Mutating a minibinder against a molybdenum cofactor carrier

The target is a molybdenum cofactor carrier from a Gammaproteobacteria bacterium.

Target sequence, possibly one domain of the protein: MLTKIVSGGQTGVDRGALDAALELDFDCGGWCPLGRRAEDGPIAVRYPLTESESPRYEPRTEQNIVDSDATLIITGGRLEGGTRLTLELALQQNKPCLVIDLRQPLEFDQIKNWLTALNISILNIAGPRESKQPGIAEKTQKLVVELLTLTTHSLTTGASPTF

Starting binder: DEVVRRLAERLGLSEEDARAIVERLRRRGMLVVLAPPPPLPGAGPVARETDDALYVISRDGRAQLLWANIPSAPLSPEEVARLLARYR

Computed backbone of the complex, before any changes:
């Protein structure tokens, strides 16, 4: 059962995933570069990220893969740059990795069943930065809100205690 | 070569990048393979148009789903053993 979302805090998919988790009061975190670096400037403190020892993106990308049970890659185009690196690192670490292309019809059951079949608790979410695919942060936020709603019973629809 | 082409096609990679990934994984004792995804228990027929999914199989027999457009279960140990024998 999914309990936590992690990302690197970059614009685009990373930020959309964190915004979705925060919107639903769902546990989130992850590693970001030393200095909280991102393309839009230092990552806002409301995002509960841990700084790695390096200002480079690559070490925190690898750490997020290592510290999660699986990686979900969300993209609206070709896998390039840092997103391609994420794919390669997840495979090299023998970690489950699912790639979702938003240009195709989206099947939430595919993602939900993948999470359940592999008993994934901590999910790393990665994809292109906003400058590479404008609008991807908002699309990711909507996707992840829906995913979290479908994969958790009543936990995400309200902060109500169990009855 | 079929795996490289399908990896490139399915994930939007150049064939050069896909080949490099496959080669690096092979040096680590991991194989990228194509196999029909098993249906989920209790799931109805969903998509008959999808033929194969991409998996990474480690030397210890663990298989990781890399990509599929349909709901699918993990490969069984029997399926993994068959694929390891085929792909070496």
């Amino acid at each position: 059962m999914l309990t936590k979302i992690v990302s690197g805090g970059q614009t685009g998919v990373d930020r959309g995933a964190l915004d979705a988790a925060l919107e639903l009061d769902f546990d989130c975190g992850g590693w970001c570069p030393l200095g909280r670096r991102a393309e839009d400037g230092p990552i806002a403190v409301r995002y509960p990220l841990t700084e790695s020892e390096s200002p480079r993106y690559e070490p925190r990308t690898e750490q997020n893969i290592v510290d999660s049970d699986a990686t979900l890659i969300i993209t609206g185009g070709r896998l390039e740059g840092g997103t391609r690196l994420t794919l390669e690192l997840a495979l090299q670490q023998n970690k489950p990795c699912l790639v979702i292309d938003l240009r195709q019809p989206l099947e939430f059951d595919q993602i939900k069943n993948w999470l359940t079949a592999l008993n994934i608790s901590i999910l790393n979410i990665a994809g292109p930065r906003e400058s590479k695919q404008p609008g991807i942060a908002e699309k990711t936020q909507k996707l992840v809100v829906e995913l979290l709603t479908l994969t958790t019973h009543s936990l995400t629809t309200g902060a109500s205690p169990t009855f | 070569d079929e795996v490289v082409r399908r990896l490139a096609e399915r994930l939007g990679l150049s064939e050069e990048d896909a080949r490099a990934i496959v080669e690096r994984l092979r040096r680590r004792g991991m194989l990228v393979v194509l196999a029909p995804p098993p249906p989920l228990p209790g799931a109805g027929p969903v998509a008959r148009e999808t033929d194969d999914a991409l998996y990474v199989i480690s030397r210890d027999g663990r298989a990781q789903l890399l990509w599929a457009n349909i709901p699918s279960a993990p490969l069984s140990p029997e399926e993994v053993a068959r694929l390891l024998a085929r792909y070496r």

All structures and binding effects here come from computation, and none has been measured.

The first step mutates L11F in helix 1 of the starting binder, which serves as the reference. The complex is predicted to be looser with this mutation. The binder's L11 packs against target V99, whereas the phenylalanine variant cannot be placed on the target with confidence. The ring may be too bulky for the spot, but there are no dependable new contacts to confirm this. The starting binder remains the reference.

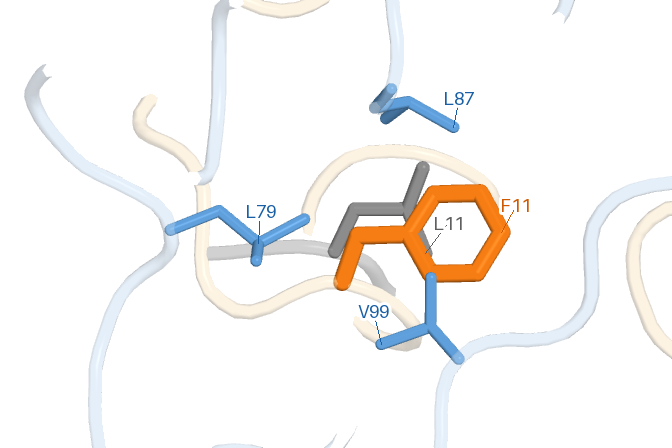
Binder mutation L11F near target L79, L87 and V99, with the old side chain in gray, the new one in orange and the target's residues in blue. These views use one predicted model apiece and draw its polar contacts as dashes; a bond that most other predictions lack is treated as absent in the text.

The D17T variant, changed in helix 2, shows much poorer predicted binding. In the reference, binder D17 lies against target R84 and forms a salt bridge with it. Threonine is neutral and branches close to the backbone, so it cannot supply that charge pairing, and the variant has no reliable bound arrangement. Loss of the salt bridge is the likely cause, and D17 stays.

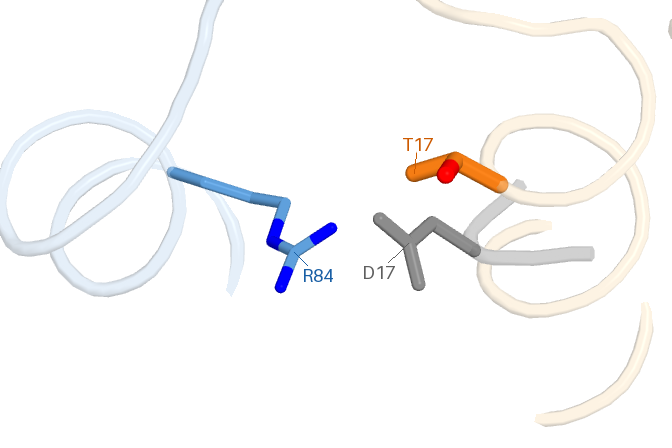
Binder mutation D17T beside target R84.

For the loop mutation N69S, predicted affinity goes up. Neither asparagine nor serine holds a steady contact with the target. The difference appears two residues along, where binder P71 now rests against target Q110. The smaller side chain may let the loop settle closer to the target, an indirect effect. N69S is carried into the reference.

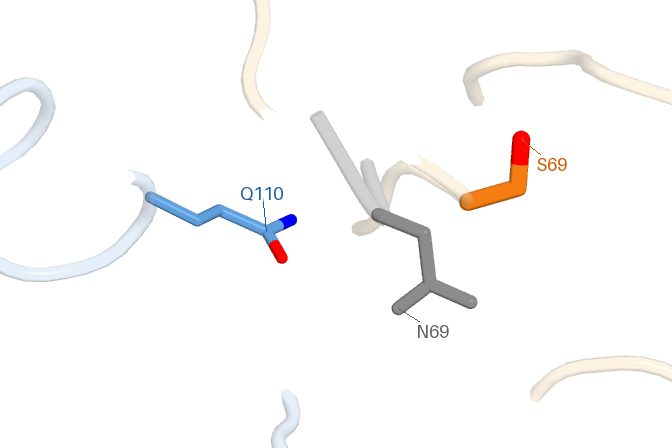
Binder mutation N69S, shown with target Q110.

R24M, in helix 2, appears beneficial to predicted binding. The arginine forms a salt bridge with target E88, and the methionine gives this up to pack against target Q92. Elsewhere, binder L13 gains packing on target L87 and the backbone of binder I70 gains a hydrogen bond to target Q110, while binder L66 loses its contact with target L91. A flexible, uncharged side chain seems to suit this position better. In the starting model R24 also sat near the like-charged target R84, which may have offset the value of its salt bridge. The reference now carries N69S and R24M.

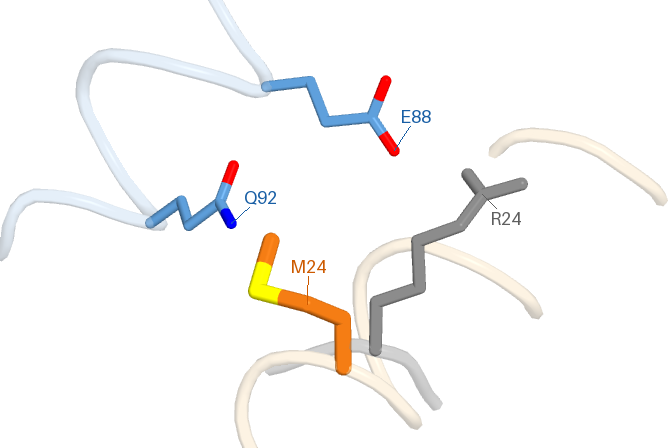
Binder mutation R24M with target E88 and Q92.

When G12E is introduced into the loop after helix 1, modelled binding declines sharply. Binder G12 makes a backbone-to-backbone hydrogen bond with target L79. Glutamate keeps it and adds a salt bridge with target R103, but also brings its negative charge close to target D101. Farther away, binder Q64 leaves target P96, and binder L65 and I70 both lose their contacts with target Q110. Repulsion may cancel the new charge pair, or the turn may need the backbone freedom of glycine. The mutation is dropped.

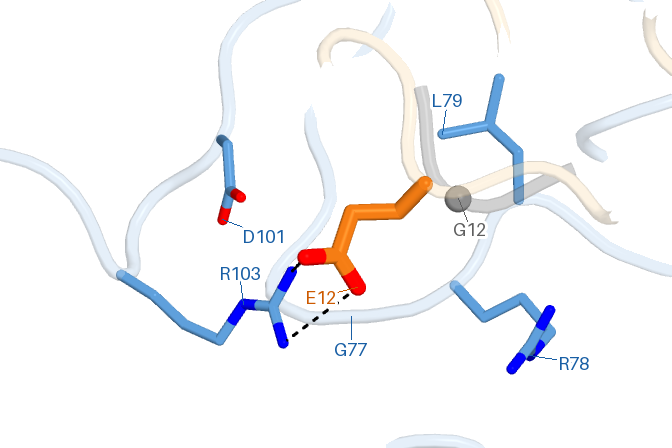
Binder mutation G12E among target G77, R78, L79, D101 and R103.

With L11Q in helix 1, the complex is likely to be far looser than with the reference. Binder L11 at this stage packs against both L79 and V99 of the target, and the glutamine variant yields no trustworthy docked structure. A polar amide between two hydrophobic side chains would give up water without finding good hydrogen-bond partners, which plausibly accounts for the drop. Leucine is retained.

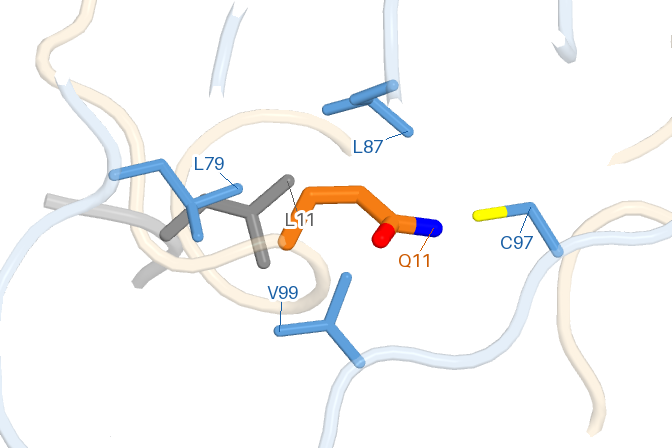
Binder mutation L11Q with target L79, L87, C97 and V99.

The S72N variant shows weaker computed binding. Binder S72, in a loop, only grazes target Q110, and asparagine makes no lasting contact at all. Around it, binder L65 loses its packing on Q110, and the backbone hydrogen bond to Q110 passes from binder I70 to binder A68. This suggests that the larger side chain shifts how the loop sits. The reference is unchanged.

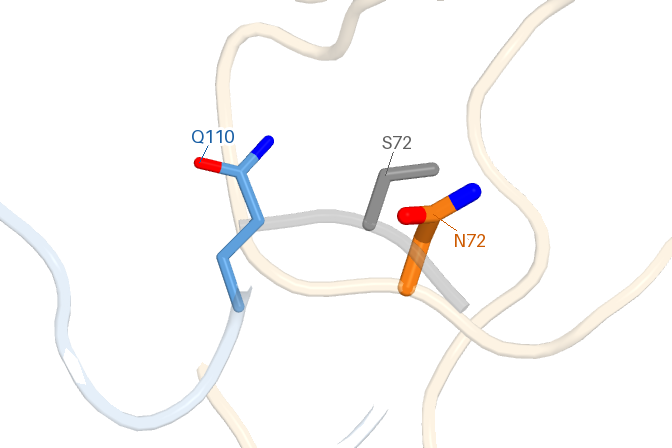
Binder mutation S72N near target Q110.

The next step applies L11F again, now alongside N69S and R24M. Predicted affinity is down by a wide margin. This time the variant can be modelled on the target: the phenylalanine keeps leucine's contacts with target L79 and V99 and also reaches target L87. However, the backbone hydrogen bond to L79 moves from binder G12 to residue 11, binder L13 loses L87, and binder I70 loses its bond to target Q110. The ring appears to win its extra contact by displacing its neighbours, and it is not kept.

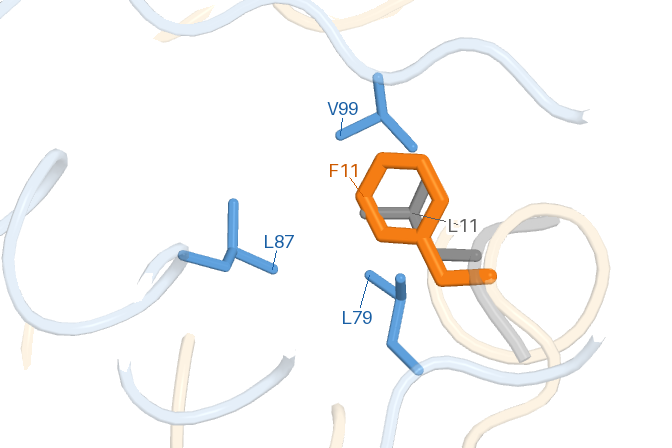
Binder mutation L11F in the later reference, with target L79, L87 and V99.

The loop mutation L13W appears strongly detrimental to predicted binding. Binder L13 packs against target L79, R84 and L87, while tryptophan holds only the two leucines. The hydrogen bond from binder G12 to target L79 also disappears, as does the packing of binder M30 on target N94 and of binder L66 on target C97. The indole is probably too large to fit without pushing the binder out of position. L13 stays.

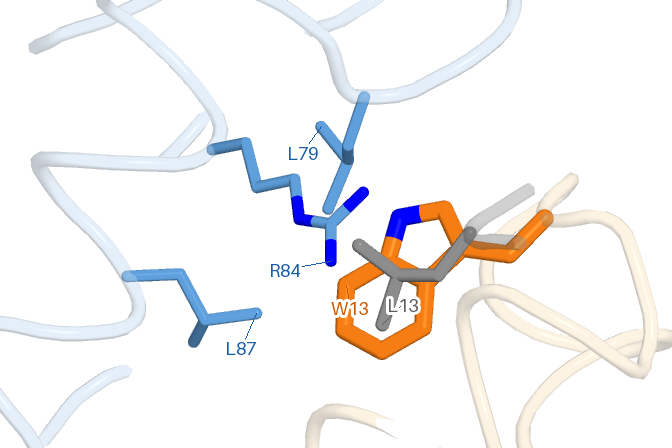
Binder mutation L13W against target L79, R84 and L87.

When I21R is placed in helix 2, computed binding falls steeply. Binder I21 has only light contact with target L87 and L91 in the reference, yet the arginine variant has no well-defined position on the target. A long, charged side chain is presumably a poor match for these leucines, and isoleucine may also help hold the binder's own fold together. The mutation is discarded.

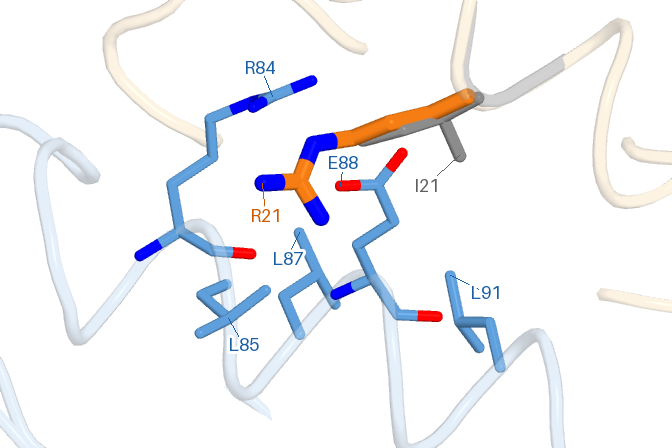
Binder mutation I21R, overlaid on the reference pose, with target R84, L85, L87, E88 and L91.

The complex bearing L25R, one turn along the same helix, is expected to be much looser than the reference complex. Binder L25 packs on target L91, and with arginine the model finds no convincing way to dock. As at position 21, the likely cost is putting a charge against a hydrophobic part of the target helix. The reference keeps L25.

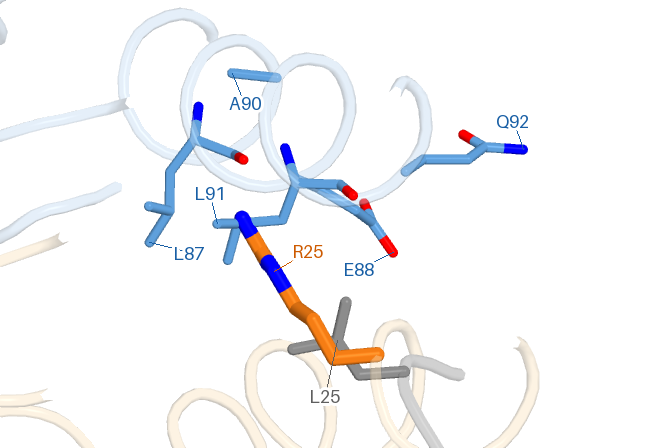
Binder mutation L25R, overlaid on the reference pose, with target L87, E88, A90, L91 and Q92.

The L40R variant shows poorer predicted binding. From its loop, binder L40 packs against target N113. Arginine merely brushes target D109 and N113, forming no salt bridge with the aspartate, and binder I70 loses its hydrogen bond to target Q110. The mutation seems to trade settled packing for a charge that finds no firm partner, and it is set aside.

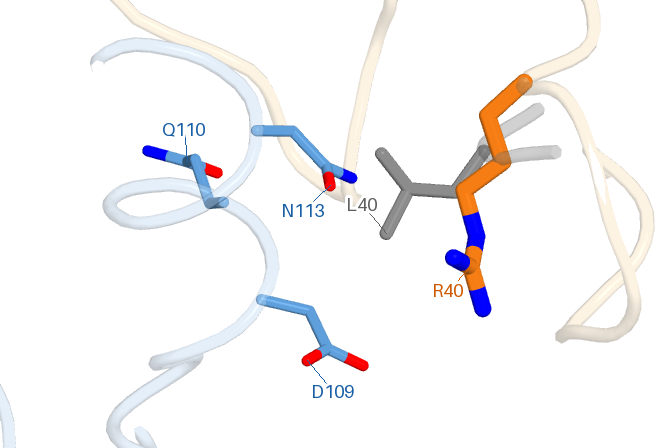
Binder mutation L40R with target D109, Q110 and N113.

For L11M in helix 1, predicted affinity is sharply down. Methionine packs on target L79 and V99 just as leucine does. But as with phenylalanine, residue 11 takes over the backbone hydrogen bond to L79 from binder G12, binder L13 loses target L87, and binder I70 loses its bond to target Q110. With an aromatic, a polar and an unbranched hydrophobic replacement all scoring below leucine, the site appears to select for shape as well as hydrophobicity. L11 remains.

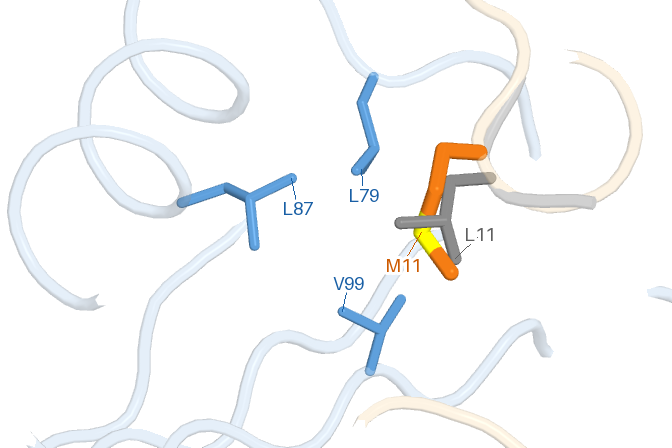
Binder mutation L11M with target L79, L87 and V99.

Q64T, in strand 3, appears favorable for predicted binding. Binder Q64 packs on target P96, and threonine keeps that contact while adding target L118. Its short, branched side chain suits a strand and offers a methyl group to these nonpolar residues, which may explain the gain. The hydrogen bond from binder I70 to target Q110 is lost here too, so its loss alone need not make a design worse. Q64T joins the reference.

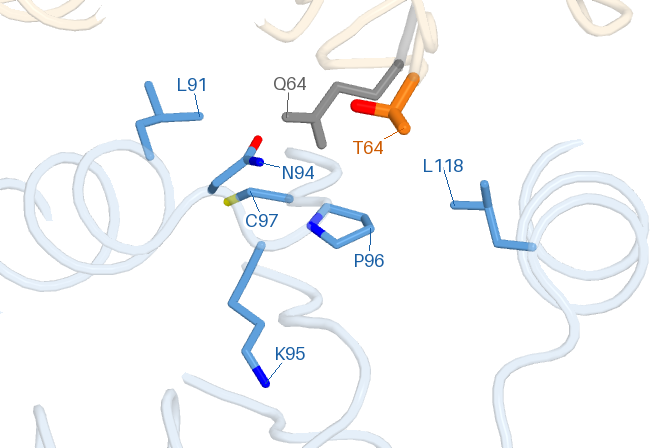
Binder mutation Q64T among target L91, N94, K95, P96, C97 and L118.

When P74L is introduced into the reference, modelled binding declines steeply. Binder P74 sits in a loop and makes only glancing contact with target A117, and the leucine variant gives no credible bound structure. So small a contact does not explain the result, though proline's rigid ring may be shaping the loop. P74 is retained.

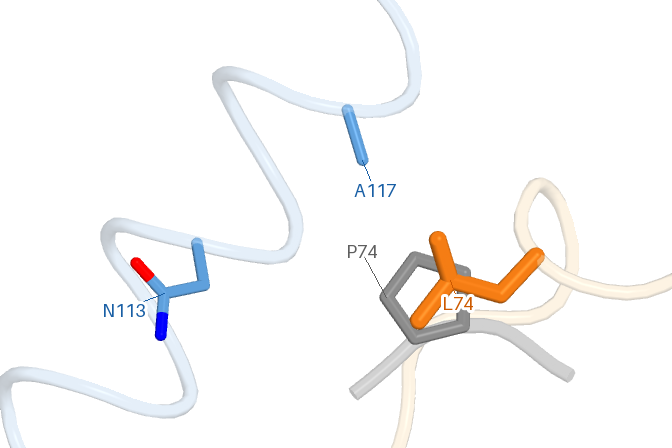
Binder mutation P74L near target N113 and A117.

With W67V in strand 3, the complex is predicted to be far looser. Binder W67 lightly touches target L98, V99 and Q104, and valine still grazes the first two. The larger changes lie around it. Binder L65 loses target Q110, binder L66 loses target C97, and binder A68 gains a backbone hydrogen bond with target V99. The bond to target L79 shifts from binder G12 to L11, while G12 bonds to target R78 instead. The tryptophan's bulk may support the strand and its spacing from helix 1, so that removing it rearranges both. The mutation is not adopted.

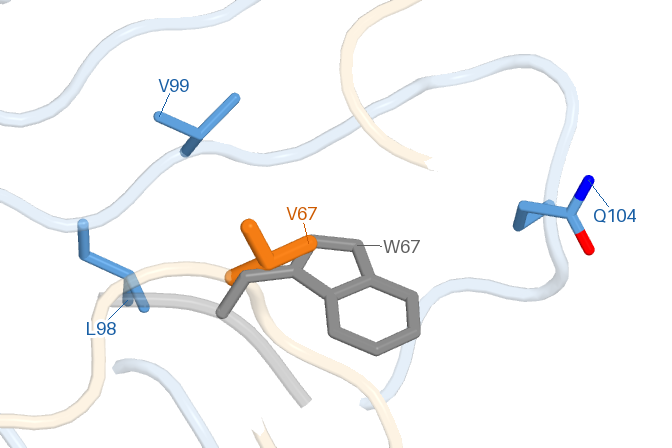
Binder mutation W67V with target L98, V99 and Q104.

The best design overall carries R24M, Q64T and N69S. It is predicted to bind far better than the starting binder, and its interface is modelled with confidence.

Final binder: DEVVRRLAERLGLSEEDARAIVEMLRRRGMLVVLAPPPPLPGAGPVARETDDALYVISRDGRATLLWASIPSAPLSPEEVARLLARYR

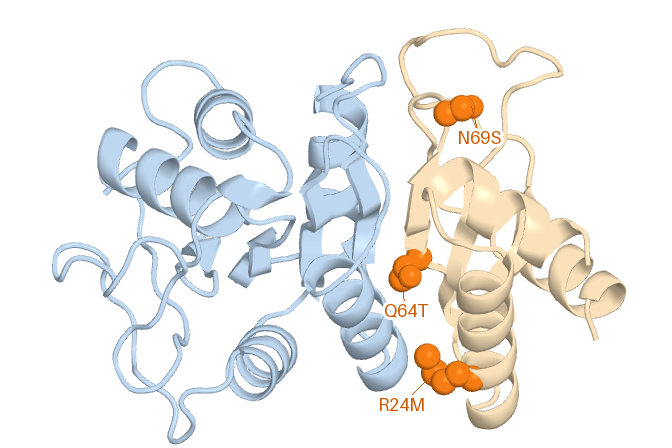
The whole final complex, with the target in pale blue, the binder in pale orange and the side chains that differ from the start as orange spheres.

Against this target, the predictions favor a closely fitted grip around L79. That means leucine at binder position 11 against target L79 and V99, glycine at 12 bonding to the L79 backbone, and leucine at 13 against L79 and R84. Along the target helix from R84 to Q92, they favor an aspartate at binder position 17 to pair with R84, and hydrophobic side chains at 21, 24 and 25, where isoleucine, methionine and leucine meet target E88, Q92 and L91 respectively.

In the final model, binder strand 3 lies along the target strand. T64 covers target P96 and L118, L65 packs on target L98 and Q110, and L66 packs on target C97 while bonding to the V99 backbone. In the loops, the predictions favor leucine at binder position 40 against target D109 and N113, and small serines at 69 and 72, flanking the P71 that rests on target E107. They also favor keeping binder W67 and P74, although both touch the target only lightly.

The changes to avoid, by these predictions, are replacing leucine at 11, adding bulk at 13, losing the charge at 17, and placing glutamate at 12 or arginine at 21, 25 or 40. An added contact or salt bridge is not enough when the surrounding fit is disturbed.